# Nanobody edits against an FCP1 homology domain protein

The target was an FCP1 homology domain-containing protein from Candidatus Thioglobus sp., possibly a single domain of it.

Target sequence: MGKVMHIYFDLDNTLIDEKGETVRPGIFELLDSFKDNGIKLSIWTASVRERAEPILGELKLRPYFSDVVYRDDYDPDATWGSSRPKDIRFGDGDMLIDDSHNHIDFVKSIGRKGFRITPYISFIDPNPDPTELEQIHTIVLPDVPFKIKRDPWIKRTFKTLFRKKKKLPLWIN

The binder was a 114-residue nanobody.

Starting sequence: DVQLQESGGGLVQAGGSLRLSCAASGSLLDMDIVGWWRQAPGKEREFVARINLNGIIRLADSVKGRFTISIDSAENTLALQMNRLKPEDTAVYYCFAYGGEVYWGQGTQVTVSS

The predicted pose of the binder on its target:
Amino acid sequence: MGKVMHIYFDLDNTLIDEKGETVRPGIFELLDSFKDNGIKLSIWTASVRERAEPILGELKLRPYFSDVVYRDDYDPDATWGSSRPKDIRFGDGDMLIDDSHNHIDFVKSIGRKGFRITPYISFIDPNPDPTELEQIHTIVLPDVPFKIKRDPWIKRTFKTLFRKKKKLPLWIN
Amino acid sequence: DVQLQESGGGLVQAGGSLRLSCAASGSLLDMDIVGWWRQAPGKEREFVARINLNGIIRLADSVKGRFTISIDSAENTLALQMNRLKPEDTAVYYCFAYGGEVYWGQGTQVTVSS
Repeated sequence: MGKVMHIYFDLDNTLIDEKGETVRPGIFELLDSFKDNGIKLSIWTASVRERAEPILGELKLRPYFSDVVYRDDYDPDATWGSSRPKDIRFGDGDMLIDDSHNHIDFVKSIGRKGFRITPYISFIDPNPDPTELEQIHTIVLPDVPFKIKRDPWIKRTFKTLFRKKKKLPLWIN
Repeated sequence: DVQLQESGGGLVQAGGSLRLSCAASGSLLDMDIVGWWRQAPGKEREFVARINLNGIIRLADSVKGRFTISIDSAENTLALQMNRLKPEDTAVYYCFAYGGEVYWGQGTQVTVSS
């Protein structure tokens, strides 16, 4: 198992929520630690540039990443979600972090590291447990102390989910 | 589509215990998140406990040390062991799963008398 020097992150449900409106709590702490320790960071997304690029700017994620692979870069003929694997070897990637079972299985099959993270769905769990991010950090930088400090004010996303019946799925009675 | 059915609710005195069970028509181990919410009369539904796809458990602060959540893969059931019950635990308890879509059970009543 080689040392992790270059990490690819999925975008949707990994870095950001299902609507592209919020960043997964704890992500900036993780990215800061990786950058401070010389880890190269890139994004590989099945989203097209037209959608993803504005989101990265608005959510202040773009400066953390050296490169972004959009769907139109690696699967330009696809009209739906990605049908091609995220072959991180093309960018000399060591590890993929993604909520997709298929993409994680693929990178493991080619001898690279993968961490399947629980999808970040803010209307279900607006403040997910930081343990998965801490586990990722331990895999990449086992000798560097790391603890995610929770921001209590993330409650706003949580309040929207559970205080407005109009926002709950119709099958909830 | 996954169907969820809770059981094990009932009336119990404060300090007592109950074990809730949730049977699922599809594999719970294939779900990204499984858990329990509860709703007391006149209140909004609130989070109780969940297990994520990496097996990491989160409990609401109000139930830590008293409640335990687990999956029995052989029976394909999600369980909530509730110990040292308090009157404020009185609620309808809902089983919950997420795997691309949100699935809720119909709920089971838990009533804790003082």

The target site ran from a strand (Phe115, Arg116) through a long loop (Ile117 to Asp129) into a helix (Thr131, Glu132, Gln135). Residues are numbered sequentially along each chain, without an antibody numbering scheme. All structures and binding outcomes were computed, not measured.

## 1. Y98S

When Y98S was introduced into the starting design, predicted binding weakened. Tyr98 in the nanobody's CDR3 had rested against target Ile121 and Ile124. The variant could not be placed reliably, but a small polar serine probably left those hydrophobic side chains uncovered. Tyr98 stayed.

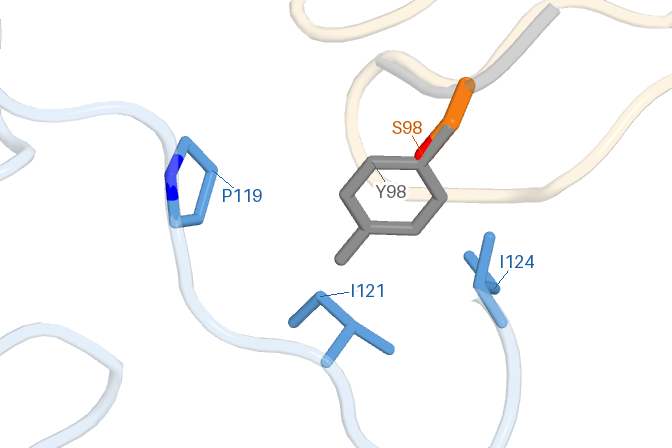
Y98S overlaid on the earlier pose, with the old side chain gray, the new one orange, and target Pro119, Ile121 and Ile124 blue. The close-ups each come from a single predicted structure, whose polar contacts are dashed; the text goes by what most predictions agree on, which may be fewer bonds.

## 2. R58K

R58K strengthened the predicted interaction. In CDR2, lysine preserved arginine's salt bridge to target Asp125 and its hydrogen bond to the Asn127 backbone. It also ended a close approach to target Arg150, so relief of like-charge repulsion may explain the gain. This variant became the running best.

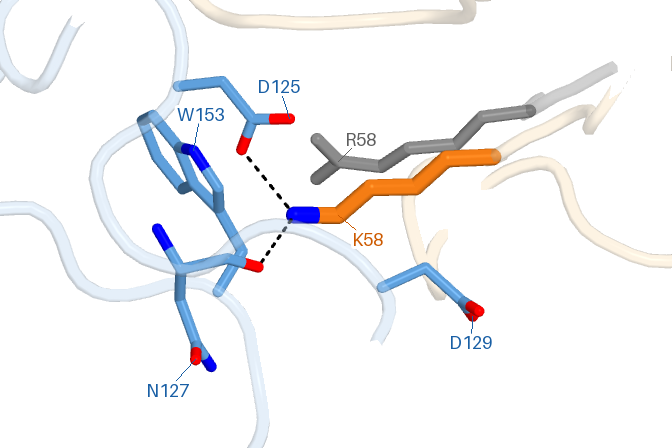
R58K with target Asp125, Asn127, Asp129 and Trp153.

## 3. L53E

L53E was a large downgrade to predicted binding. Leu53 in CDR2 had nestled against target Arg116, Ile117 and Thr118, with a backbone hydrogen bond to Thr118. Glutamate yielded no trustworthy complex, perhaps because a charge was costly to bury there, even near an arginine. Leu53 was retained.

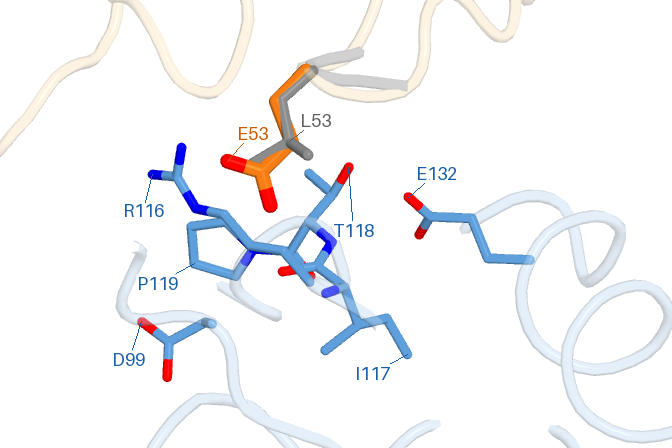
L53E overlaid on the earlier pose, near target Arg116, Ile117 and Thr118.

## 4. V102S

With V102S in the running best, modelled binding weakened. Val102 in CDR3 had made hydrophobic contact with target Phe123 and Ile124. The serine variant's placement was uncertain, so the loss of that contact was only a tentative explanation. The edit was set aside.

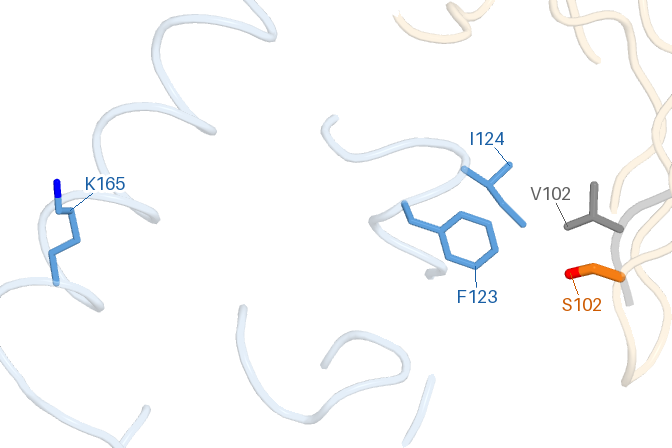
V102S with target Phe123, Ile124 and Lys165.

## 5. Y98T

Y98T greatly weakened the predicted interaction, and no dependable pose emerged. Threonine offered a methyl group that serine lacked, but it was presumably still too short to replace the tyrosine ring across target Ile121 and Ile124. The running best stood.

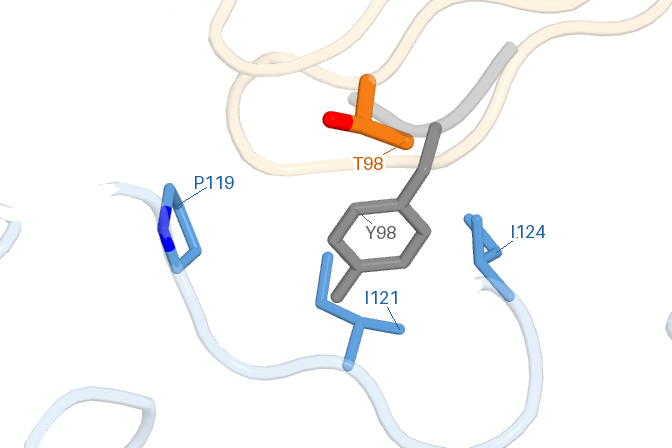
Y98T with target Pro119, Ile121 and Ile124.

## 6. R50L

R50L amounted to a large upgrade in predicted binding. Arg50 in CDR2 had formed a salt bridge with target Asp125, whereas leucine simply lay against that residue. Nanobody Ile56 also traded contact with target Glu132 for Asp129. Since Lys58 already paired with Asp125, a second positive charge may have cost more in crowding and lost hydration than it returned. This variant became the running best.

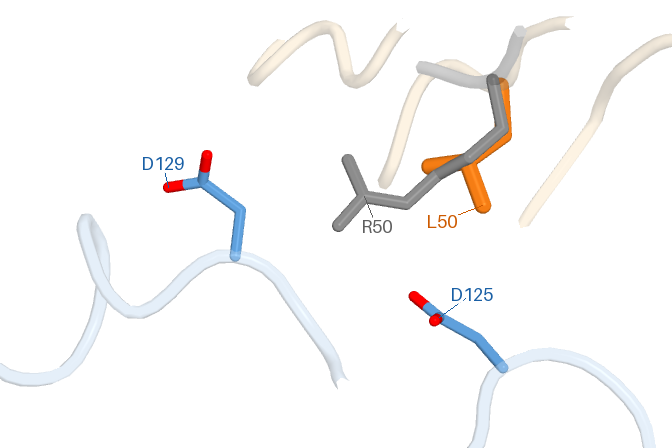
R50L with target Asp125 and Asp129.

## 7. N52Q

When N52Q was introduced, predicted binding fell sharply. Asn52 in CDR2 had touched and hydrogen-bonded to target Thr118. Glutamine still touched Thr118 but bonded to Glu132 instead, and the nanobody shifted. The extra methylene may have been too much for the space. Asn52 stayed.

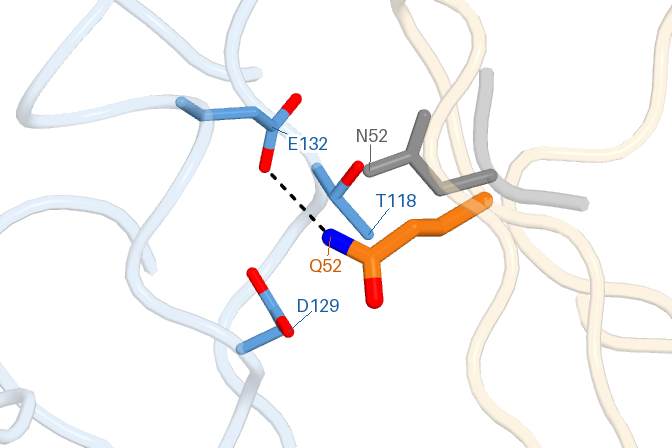
N52Q with target Thr118, Asp129 and Glu132.

## 8. N52G

N52G left the predicted interaction about the same. Glycine lost the hydrogen bond and only grazed target Thr118. In the shifted pose, nanobody Asn54 gained contact with target Phe115 and a backbone hydrogen bond to Gln135, while Ile56 regained Glu132. These gains may have offset the loss, suggesting that position 52 tolerated shrinking better than lengthening. The edit was not adopted.

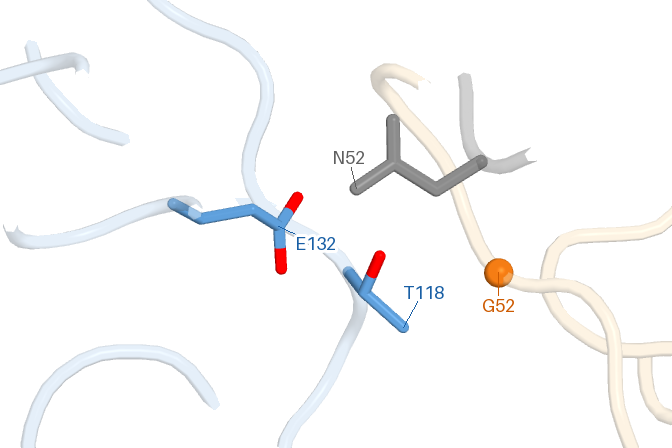
N52G with target Thr118 and Glu132.

## 9. Y98I

Y98I represented a steep drop in expected binding. Isoleucine kept contact with target Ile124 but lost Ile121, although nanobody Val102 picked up target Leu168. Taken with serine and threonine, this suggested that position 98 needed the ring's reach and that hydrophobicity alone was insufficient. Tyr98 remained.

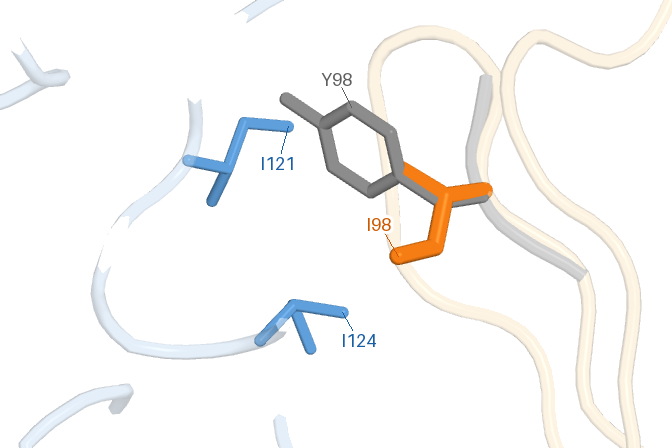
Y98I with target Ile121 and Ile124, the old binder overlaid on the new pose.

## 10. N54R

Adding N54R to the running best weakened predicted binding. Asn54 in CDR2 had hydrogen-bonded to both the target's Arg116 backbone and Glu132. Arginine kept the backbone bond, formed a salt bridge with Glu132 and touched Phe115, while nanobody Tyr98 reached target Pro119. These apparently favorable contacts did not explain the decline. Asn54 was kept.

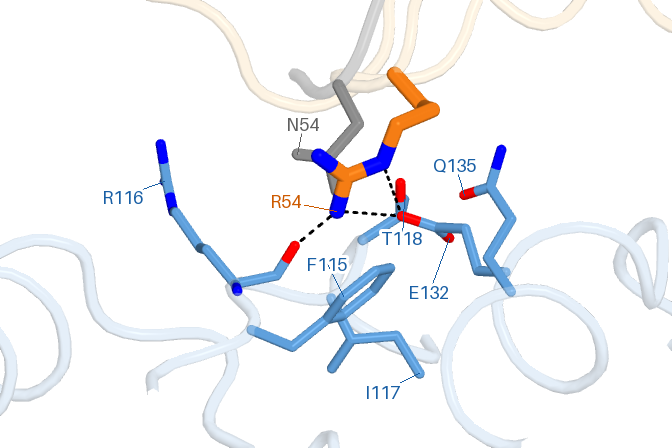
N54R with target Phe115, Arg116 and Glu132.

## 11. L53G

L53G markedly weakened the modelled interaction. Glycine preserved the backbone hydrogen bond to target Thr118, but leucine's packing against Arg116 and Thr118 disappeared and the pose moved. The backbone bond alone seemed unable to anchor this part of CDR2. The edit was dropped.

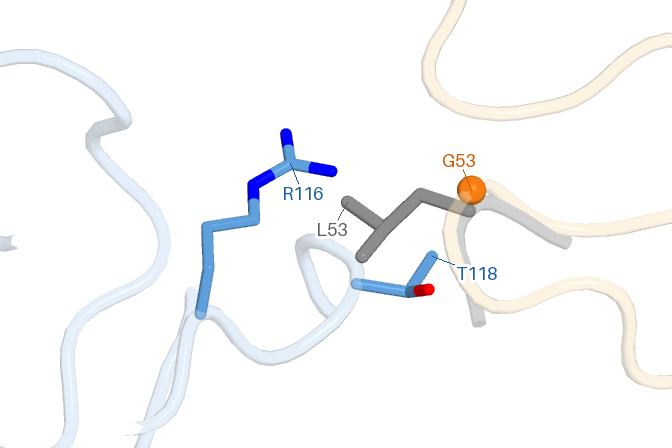
L53G with target Arg116 and Thr118, the old binder overlaid on the new pose.

## 12. N54L

N54L was a major downgrade to predicted binding. Leucine still touched target Glu132 but could form neither of asparagine's hydrogen bonds, and the nanobody adopted a different pose. Together with the arginine result, this pointed to a preference for a compact polar side chain. The running best was unchanged.

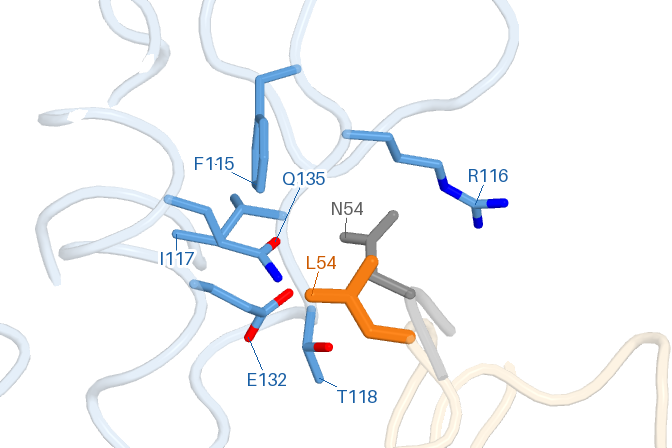
N54L with target Phe115, Arg116 and Glu132.

## 13. V102S

When V102S was introduced into the running best, which now carried Leu50, predicted binding improved. Serine only brushed target Phe123 and Ile124, where valine had packed. The pose shifted, bringing nanobody framework residue Trp37 onto Ile124 and Lys58 more snugly against Asp125. Only R50L distinguished this background from that of variant 4, so Leu50 may have allowed the nanobody to settle in a way that compensated for the lost valine. This variant became the running best.

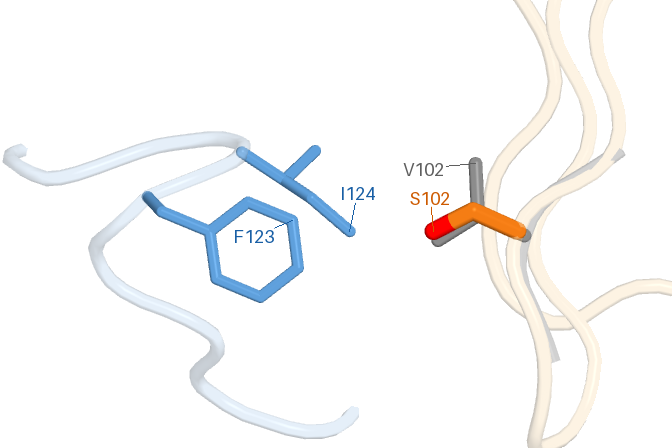
V102S with target Phe123 and Ile124, the old binder overlaid on the new pose.

## 14. K58H

K58H weakened the predicted interaction. Lysine's packing and salt bridge with target Asp125, and its bond to the Asn127 backbone, gave way to a hydrogen bond to Asp125 in a shifted pose. Histidine, shorter and mostly neutral, probably could not serve both partners. Lys58 stayed.

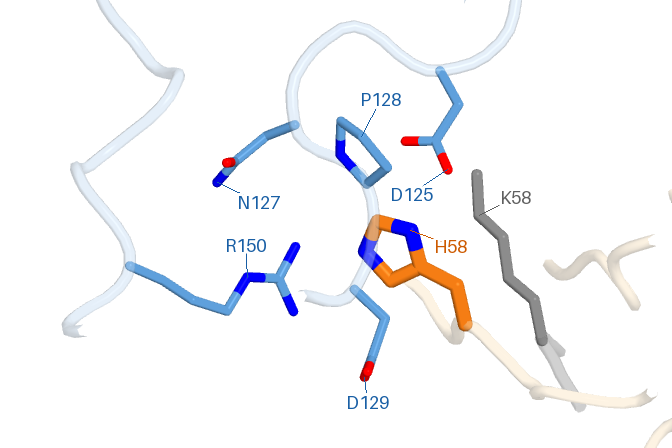
K58H with target Asp125, Asn127 and Arg150.

## 15. L53R

L53R brought a large fall in predicted binding. Leucine had fitted against target Arg116, Ile117 and Thr118, while the arginine variant had no convincing placement. Repulsion from Arg116 may have contributed, but the glutamate and glycine results suggested a broader need for nonpolar bulk. Leu53 was retained.

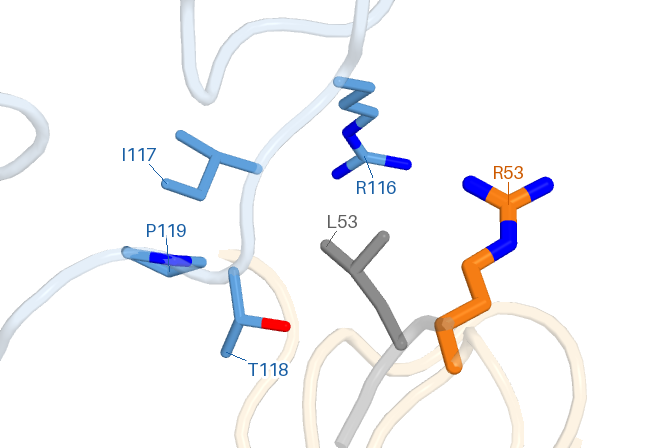
L53R overlaid on the earlier pose, near target Arg116, Ile117 and Thr118.

## The best design

Variant 13, carrying R50L, R58K and V102S, was the overall best. It was predicted to bind far better than the start, with a confidently modelled interface.

Final sequence: DVQLQESGGGLVQAGGSLRLSCAASGSLLDMDIVGWWRQAPGKEREFVALINLNGIIKLADSVKGRFTISIDSAENTLALQMNRLKPEDTAVYYCFAYGGESYWGQGTQVTVSS

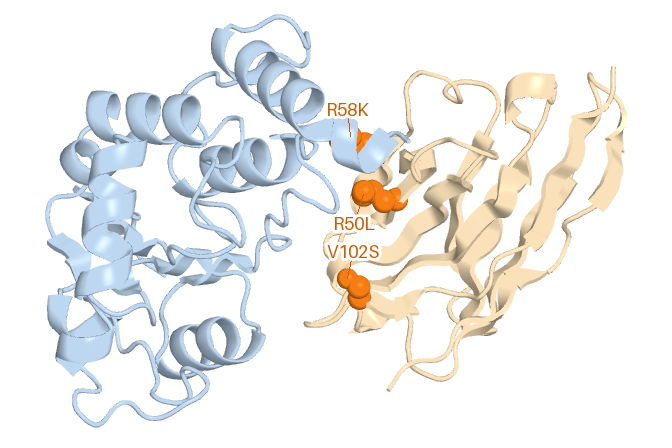
The final complex, with the target pale blue, the nanobody pale orange and the changed side chains as orange spheres.

## What this target wants from a binder

The predictions favored two hydrophobic anchors on the nanobody: Leu53 against target Arg116 to Thr118, and the Tyr98 ring spanning target Ile121 and Ile124. Nanobody Ile33, Trp37 and Phe96 also surrounded Ile124, and Asp32 paired with target Arg116, though none of those four was edited.

Among polar contacts, the models preferred a compact Asn54 linking the target's Arg116 backbone and Glu132, and Lys58 engaging Asp125 and the Asn127 backbone. With that lysine present, position 50 did better as leucine than as a second positive charge. Position 52 accepted asparagine or glycine, and serine at 102 helped only alongside Leu50.

The predictions disfavored charge or glycine at 53, smaller nonaromatic residues at 98, glutamine at 52, leucine or arginine at 54, and histidine at 58. An extra salt bridge was no guarantee of better predicted binding.